# Fitting a nanobody to an acidic helical face of a DUF1858 protein

A surface crowded with carboxylates poses a chemical problem: its charged groups are well solvated, and a binder that covers them must compensate for the water it displaces. The site on this DUF1858 domain-containing protein from Candidatus Shapirobacteria was such a surface, with aspartates and glutamates lying among a few nonpolar side chains on its helices.

Target sequence: MKKEEKLISKDMVIAELVEKYPDLAMVLVEDYGFHCIGCFASGMETLEQGAMVHGMGKEDIKVMIENLNELLMSEKNSGKSKTGN

Starting nanobody: QVQLVESGGGLVQAGGSLRLSCAASGRTSRILAMGWFRQAQGKEREFVATIYWSRGSTYYTNSVKGRFTISRDDATNTVYLQMNSLKPEDTAIYYCAAARVFYPNLYDDPDRYRYWGQGTQVTVSS

Backbone model:
């Protein structure tokens, strides 16, 4: 399991993530506590920069990126669910 | 949209063993951590163990290390808690819990777990 399947990196601009992957933007809000995602959406802050503002260290950021990529791949493969909660 | 069903609880003598199971169903593709919390009568819910699905990493509260083992079955989206050398202090309702993402520094915080089972009673007689 290697890096060629990662679509999201710590250097990805948060605004790009919000545009490309709105379901993952909601994970940042709901699960990672990025409650002011709109504050980052108009800037050039990366996922790493946003995570550091929320007090996350390097290992926290690494696991966050890993989780986001796994959720992204899982949603692409499971497309039969129509309603999230 | 994720349902967790615990089983395997019951009455056991001190020094005995039990194996708890928690089966996840529904949108299980949105779960990257599963674990166990417990609540004794009159006490707050406390963390027991969790497993990070992506790496299989396991985490335990100190009082159960060496006695309890958490494991998973990816094929059935089921997590197990093998509880050995049980003590009366382990008596509690055991709740299965699942989180959409894993939190390395907050793995023991119940507020990080989005889905919860109904609980299964474990009673350890002295």
């Amino acid at each position: 399991m290697k890096k060629e399947e990662k679509l999201i990196s710590k250097d990805m601009v948060i605004a790009e993530l919000v545009e490309k992957y709105p379901d993952l933007a909601m994970v940042l809000v709901e699960d990672y506590g990025f409650h002011c995602i709109g504050c980052f959406a108009s800037g050039m802050e990366t996922l790493e920069q946003g995570a550091m503002v929320h007090g996350m260290g390097k290992e926290d950021i690494k696991v966050m990126i890993e989780n986001l990529n796994e959720l992204l791949m899982s949603e692409k493969n499971s497309g039969k669910s129509k309603t999230g909660n | 949209q994720v349902q967790l069903v615990e089983s395997g609880g019951g009455l056991v003598q001190a020094g005995g063993s039990l194996r708890l199971s928690c089966a996840a169903s529904g949108r299980t593709s949105r779960i990257l951590a599963m674990g166990w919390f417990r609540q004794a009568q009159g006490k707050e819910r406390e963390f027991v163990a969790t497993i990070y699905w992506s790496r299989g990493s396991t985490y335990y509260t100190n009082s159960v290390k060496g006695r309890f083992t958490i494991s998973r079955d990816d094929a059935t989206n089921t997590v197990y808690l093998q509880m050995n050398s049980l003590k009366p202090e382990d008596t509690a309702i055991y709740y299965c819990a699942a989180a959409r993402v894993f939190y390395p520094n907050l793995y023991d915080d119940p507020d990080r777990y989005r889905y919860w089972g109904q609980g299964t009673q474990v009673t350890v007689s002295s």

All structures and binding changes described here were computational predictions, not experimental observations. Residues are numbered sequentially along each chain, without an antibody numbering scheme. Each candidate carried mutations in the nanobody and was compared with the working design, the best one up to that point. The starting nanobody could not be placed on the target with confidence.

## 1. Ser54 to Arg

Mutating Ser54 to Arg in CDR2 was predicted to improve binding. The nanobody now took a defined pose, in which Arg54 hydrogen-bonded to target Asn67 and lay against target Glu70, forming a salt bridge. A long cationic side chain probably offered reach and charge complementarity that serine lacked. This candidate became the working design.

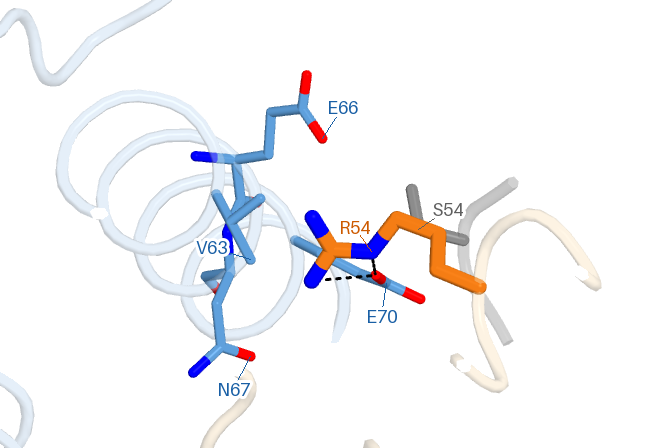
Ser54 to Arg, with the old side chain in gray, the new one in orange, and target Val63, Glu66, Asn67 and Glu70 in blue. These views use one predicted model apiece and draw its polar contacts as dashes; the text counts only contacts that most of the models share.

## 2. Arg54 to Tyr

The candidate with Arg54 to Tyr scored below the working design. No reliable pose replaced the one in which arginine had met target Asn67 and Glu70. Tyrosine is large and can hydrogen-bond, but it is neutral like serine, which suggested that charge mattered here. Arg54 was kept.

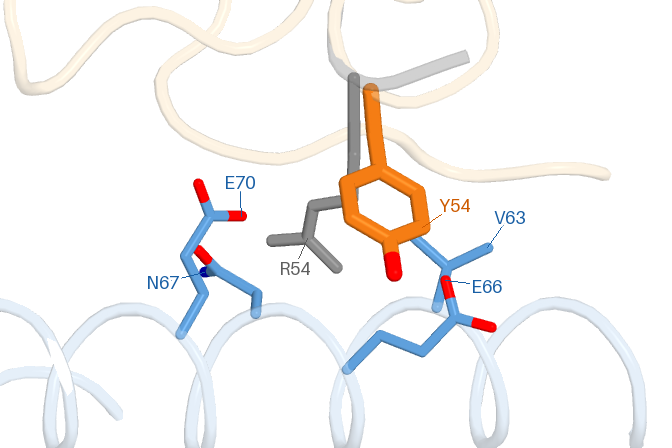
Arg54 to Tyr, laid onto the earlier pose beside target Val63, Glu66, Asn67 and Glu70.

## 3. Tyr52 to Arg

Tyr52 to Arg, also in CDR2, was predicted to boost binding and was carried forward. Tyrosine had rested on target Val63, whereas arginine formed a salt bridge with target Glu70 in a shifted pose. Binder Leu32 gained packing against target Glu70 and Leu71, as did binder Arg30 against target Val27.

In exchange, binder Arg54 lost its hydrogen bond to target Asn67, binder Arg55 its salt bridge to target Glu66, and binder Phe102 its contact with target Val63. The benefit may have come from the whole rearrangement as much as from the added charge.

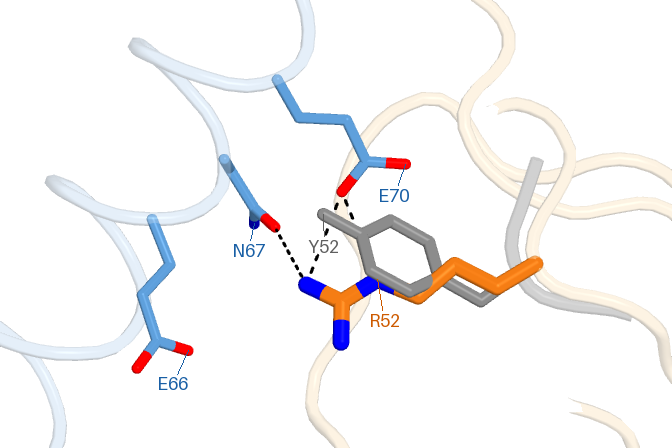
Tyr52 to Arg near target Glu66, Asn67 and Glu70, with the old binder laid onto the new pose.

## 4. Pro104 to Leu

In CDR3, Pro104 to Leu was predicted to be tolerated, with no clear gain. Leucine kept proline's contact with target Val63 and also reached Glu59. As the pose moved, binder Arg30 left target Val27, Glu30 and Asp31 to pair with Glu75, while binder Arg52 and Arg55 engaged target Glu66. Gains and losses apparently balanced, and Pro104 stayed.

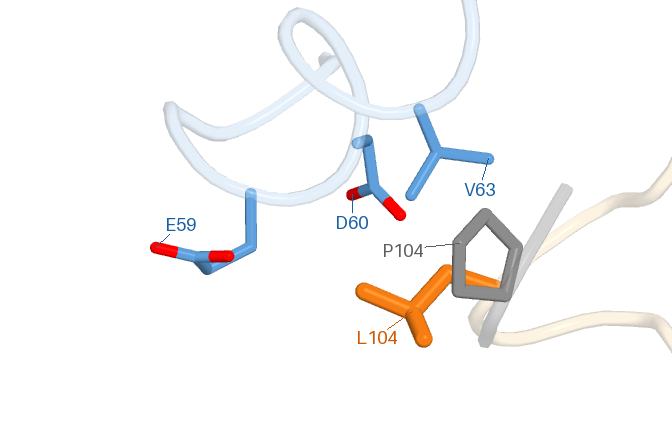
Pro104 to Leu near target Glu59, Asp60 and Val63, with the old binder laid onto the new pose.

## 5. Arg30 to Thr

Arg30 to Thr in CDR1 was predicted to be severely damaging. Arginine had lain against target Val27 and formed salt bridges with Glu30 and Asp31; with threonine, the nanobody's placement became uncertain. This particular pose seemed to rely on those interactions, which a short neutral side chain could not reproduce. Arg30 was retained.

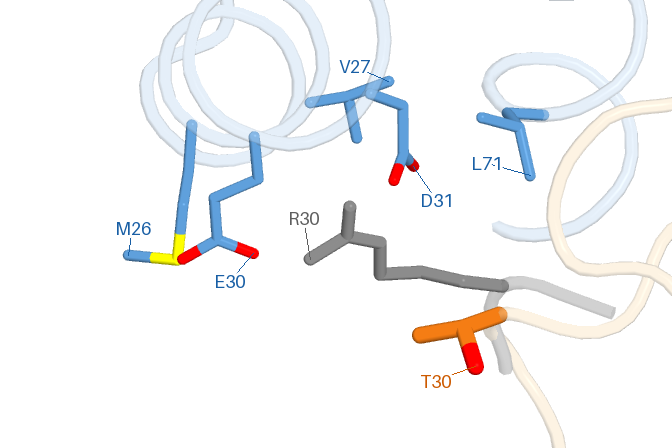
Arg30 to Thr, laid onto the earlier pose near target Val27, Glu30 and Asp31.

## 6. Ala33 to Thr and Leu106 to Asp

Together, Ala33 to Thr in CDR1 and Leu106 to Asp in CDR3 scored above the working design, and both were adopted. Neither position touched the target consistently before or after, yet the pose shifted. Binder Ser29 gained a backbone hydrogen bond to target Ser74, and target Glu66 gained a salt bridge from binder Arg52 and packing from binder Arg55. Binder Arg30 released target Val27, Glu30 and Asp31. An indirect effect on loop conformation was plausible, but neither mutation could be credited alone.

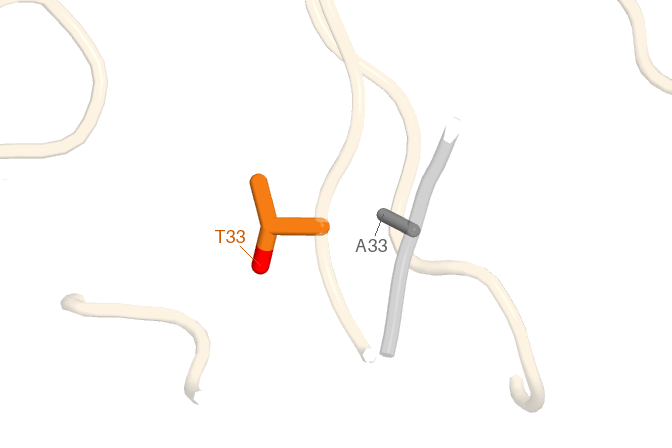
Ala33 to Thr, with no target residue close enough to be drawn.

## 7. Phe102 to Leu

Changing Phe102 to Leu in CDR3 was predicted to diminish binding sharply. Phe102 had made a backbone hydrogen bond to target Asn67, and the leucine candidate had no dependable pose. Since leucine offers the same backbone groups, the phenyl ring may have helped to shape the loop. The mutation was dropped.

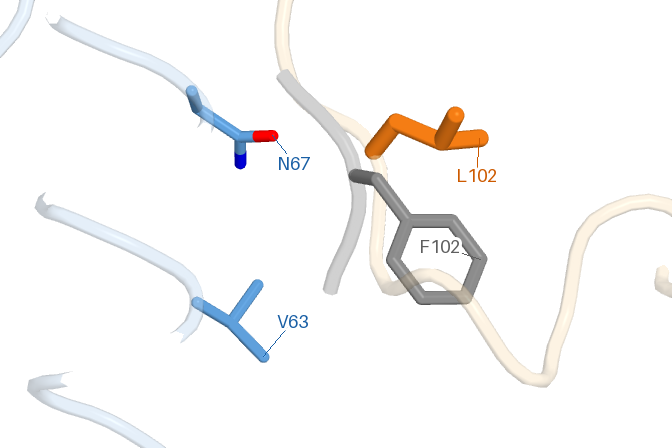
Phe102 to Leu beside target Val63 and Asn67.

## 8. Phe102 to Tyr

With Phe102 to Tyr, the candidate scored far below the working design. Tyrosine preserved the backbone bond to target Asn67 and added packing against Val63. However, binder Pro104 lost contact with target Glu59, and binder Arg114 lost its hydrogen bond to the backbone of target Glu30. Accommodating the hydroxyl may have disturbed CDR3, though these modest changes did not fully explain so large a drop. Phe102 remained.

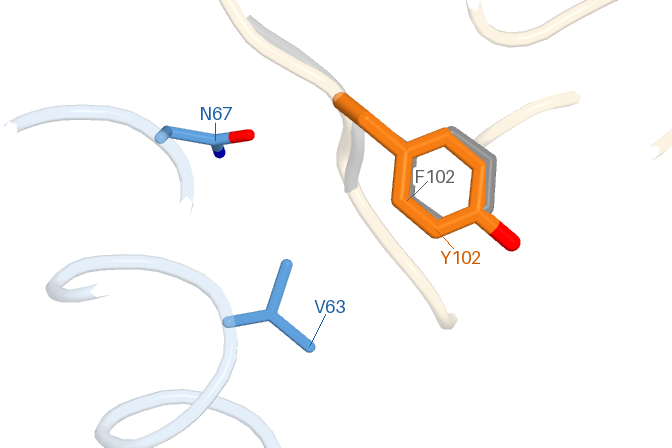
Phe102 to Tyr beside target Val63 and Asn67.

## 9. Arg100 to Leu and Phe102 to Arg

Combining Arg100 to Leu with Phe102 to Arg in CDR3 was predicted to impair binding greatly. Arg100 had packed against target Val27 and Asp31 and paired with Glu30 and Asp31, while the backbone bond at binder Phe102 had engaged target Asn67. No convincing pose survived, although net charge was unchanged. The two effects could not be separated here, and neither mutation was kept.

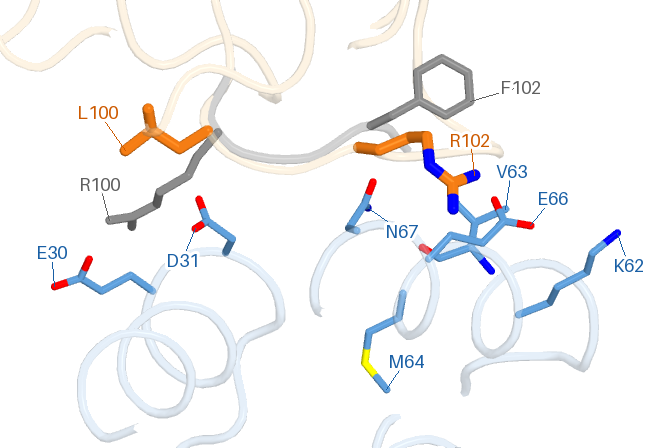
Arg100 to Leu and Phe102 to Arg, laid onto the earlier pose near target Glu30, Asp31, Val63, Glu66 and Asn67.

## 10. Arg114 to Lys

Arg114 to Lys, late in CDR3, left predicted binding about the same. Arginine had formed a salt bridge with target Asp31 and a hydrogen bond to the backbone of Glu30, whereas lysine only grazed those residues. The precise contacts thus seemed dispensable, at least while a positive charge remained nearby. The working design kept Arg114.

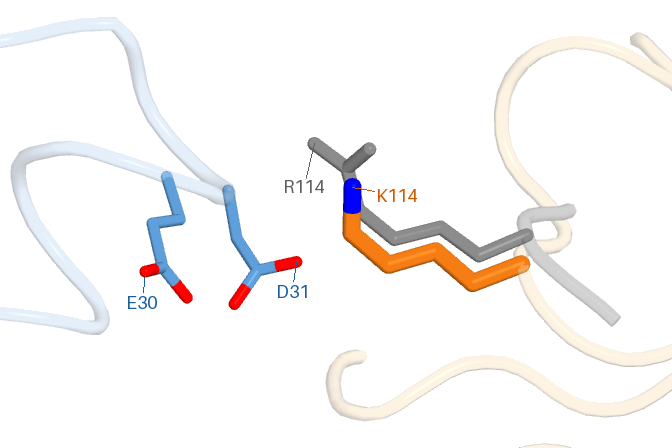
Arg114 to Lys next to target Glu30 and Asp31.

## 11. Arg100 to Leu

On its own, Arg100 to Leu was predicted to be highly damaging. Leucine could not replace the salt bridges to target Glu30 and Asp31, and the complex could no longer be modelled with confidence. This mutation was therefore enough to cause a loss like that of candidate 9, probably because it left neighboring carboxylates facing a nonpolar group. Arg100 stayed.

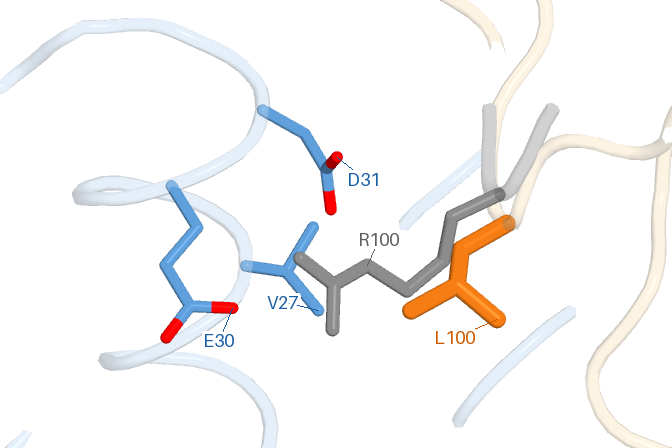
Arg100 to Leu with target Val27, Glu30 and Asp31.

## 12. Pro104 to Leu and Arg114 to Lys

The pairing of Pro104 to Leu with Arg114 to Lys scored below the working design and was set aside. Leucine touched target Glu59 and Val63 but lacked proline's contact with Asp60. Lysine held the salt bridge to target Asp31 without the bond to the Glu30 backbone. Each mutation had been tolerated alone, although Leu104 was tested in an earlier design, so either small losses added up or the newer pose suited leucine less.

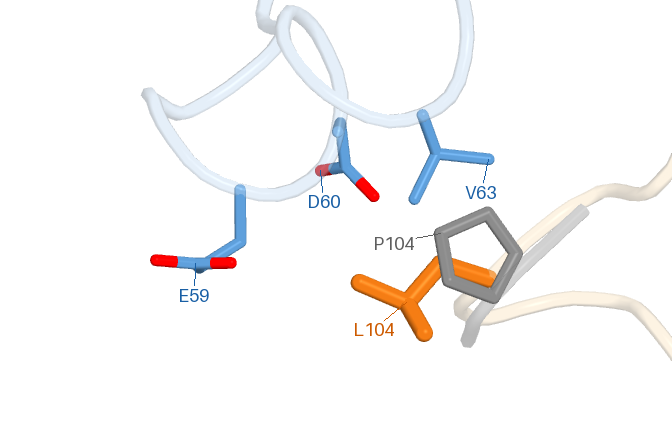
Pro104 to Leu with target Glu59, Asp60 and Val63.

## 13. Val101 to Leu

Val101 to Leu in CDR3 was predicted to impair binding severely. Valine had sat against target Asp31, Tyr32 and Asn67, and leucine additionally reached Val27 and Leu71. Meanwhile, binder Arg55 lost its packing and salt bridge with target Glu66, and binder Arg100 no longer packed against target Asp31. The larger side chain may have acted as a wedge, gaining contacts at the expense of others. Val101 was retained.

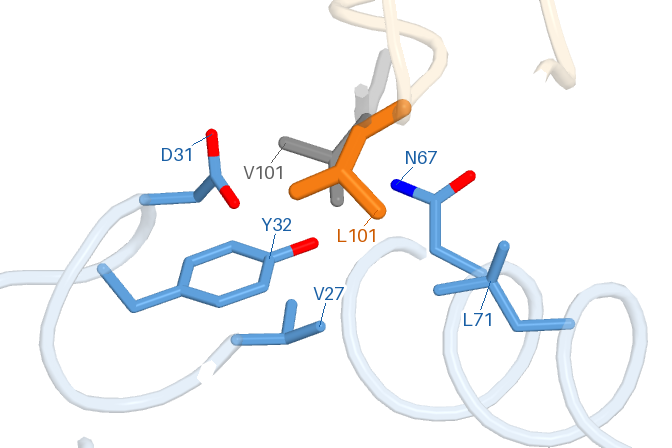
Val101 to Leu among target Val27, Asp31, Tyr32, Asn67 and Leu71.

## 14. Arg30 to Pro

The candidate with Arg30 to Pro scored about level with the working design and was not adopted. Arginine's packing and salt bridge with target Glu75 gave way to a proline contact with Leu71, and binder Ser29 lost its backbone bond to target Ser74. The contrast with candidate 5 suggested that Arg30 mattered less once it had left target Glu30 and Asp31, although the replacements also differed.

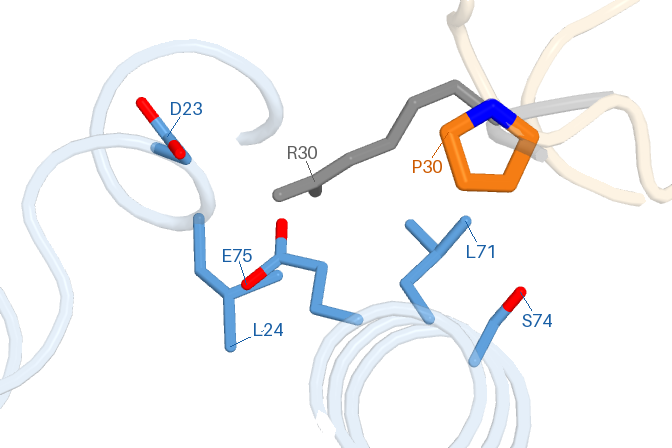
Arg30 to Pro near target Asp23, Leu71, Ser74 and Glu75.

## 15. Val101 to His

Mutating Val101 to His was predicted to diminish binding greatly. Where valine had fitted against target Asp31, Tyr32 and Asn67, histidine yielded no trustworthy pose. Both a larger aliphatic group and a larger polar ring had now fared poorly, pointing to limited room. Valine again stayed.

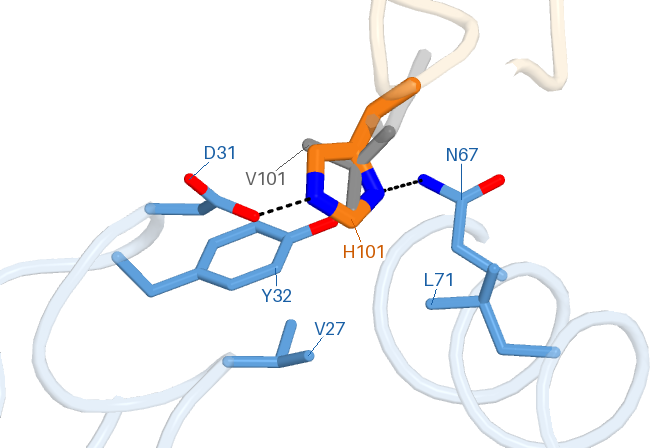
Val101 to His among target Val27, Asp31, Tyr32, Asn67 and Leu71.

## 16. Ser29 to Lys

Ser29 to Lys in CDR1 was predicted to be roughly neutral. Both residues made the same backbone hydrogen bond to target Ser74, and the new amine found no steady partner. Positive charge alone apparently added little, even on this acidic face, and Ser29 was kept.

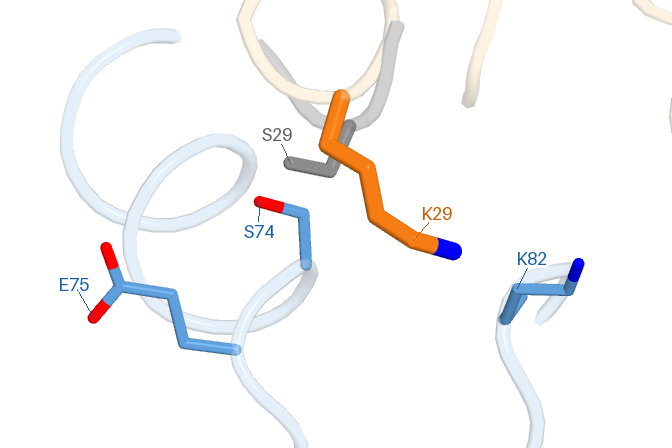
Ser29 to Lys near target Ser74, Glu75 and Lys82.

## 17. Trp53 to Leu, Tyr103 to Phe and Asn105 to Phe

Trp53 to Leu in CDR2, with Tyr103 to Phe and Asn105 to Phe in CDR3, was predicted to be advantageous, and all three entered the working design. Position 53 had no lasting target contact in either form. Phe103 gave up tyrosine's hydrogen bond to the backbone of target Asp31, but still packed against that residue and now also against Tyr32. Phe105 exchanged asparagine's hydrogen bond to target Asp60 for packing against Glu59 and Asp60. Broader nonpolar contact may have outweighed hydrogen bonds that competed with water, but no mutation was tested alone.

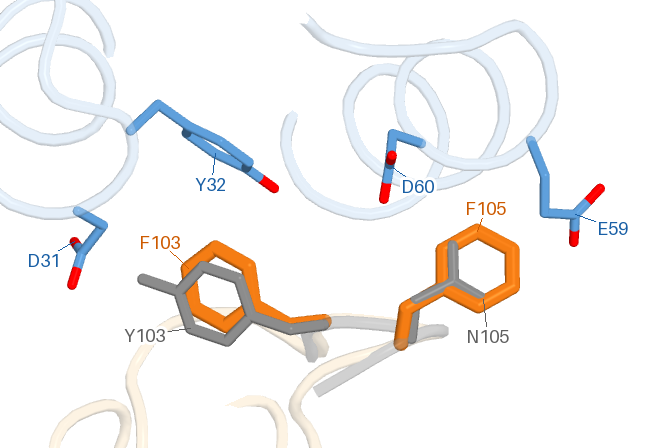
Tyr103 to Phe and Asn105 to Phe with target Asp31, Tyr32, Glu59 and Asp60.

## 18. Arg30 to Pro, Leu32 to Gln and Phe102 to Ala

A candidate carrying Arg30 to Pro, Leu32 to Gln and Phe102 to Ala scored far below the working design and was discarded. In the working design, Arg30 had paired with target Asp23, Leu32 had rested on target Asn67, Glu70 and Leu71, and Phe102 had kept its backbone bond to target Asn67. The mutant could not be placed reliably. Earlier results made the loss of Phe102 a likely contributor, though either CDR1 mutation could have added to it.

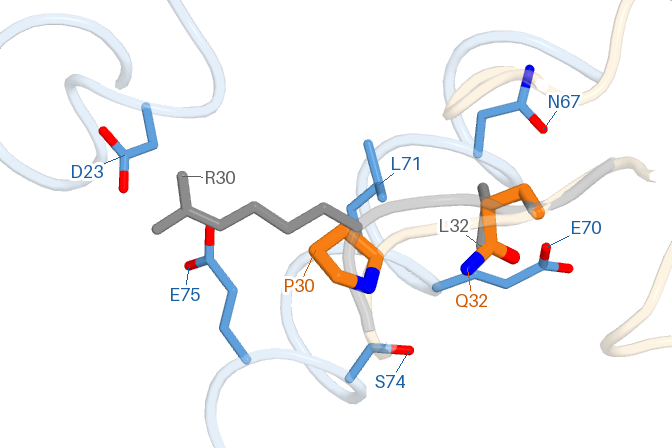
Arg30 to Pro and Leu32 to Gln, laid onto the earlier pose near target Asp23, Asn67, Glu70 and Leu71.

## What the predictions favored

Candidate 17 was the best design overall and scored far above the start, with a confidently predicted interface. It carried Ala33 to Thr, Tyr52 to Arg, Trp53 to Leu, Ser54 to Arg, Tyr103 to Phe, Asn105 to Phe and Leu106 to Asp.

Final nanobody: QVQLVESGGGLVQAGGSLRLSCAASGRTSRILTMGWFRQAQGKEREFVATIRLRRGSTYYTNSVKGRFTISRDDATNTVYLQMNSLKPEDTAIYYCAAARVFFPFDYDDPDRYRYWGQGTQVTVSS

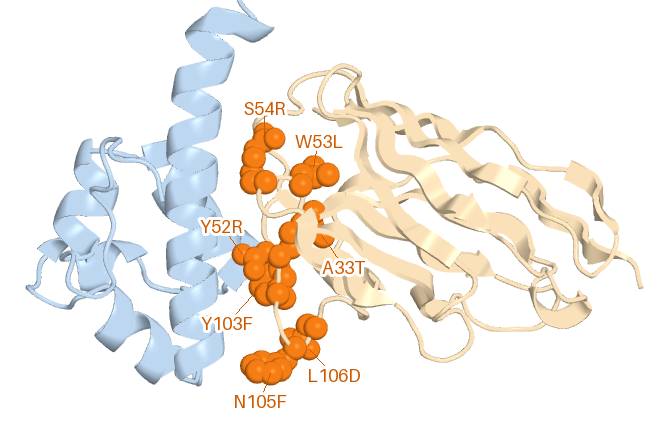
The whole final complex, with the target in pale blue, the binder in pale orange and the side chains that differ from the start as orange spheres.

The predictions favored arginines placed at two acidic patches. Binder Arg52, Arg54 and Arg55 covered the patch at target Glu66 and Glu70, while binder Arg100 and the more tolerant Arg114 paired with target Glu30 and Asp31.

Alongside these charges, they favored closely fitted nonpolar side chains: a compact valine at binder position 101 against target Tyr32 and Asn67, and phenylalanine at 102. Binder Leu32, Phe103, Pro104 and Phe105 extended the packing, though their individual contributions were less certain. Binder positions 29 and 30 accepted changes, the latter apparently depending on pose.

The changes to avoid were removing the charge at binder position 54 or 100, enlarging Val101 and replacing Phe102, even with tyrosine. Extra contact at one position was no predicted advantage when it cost the interactions around it.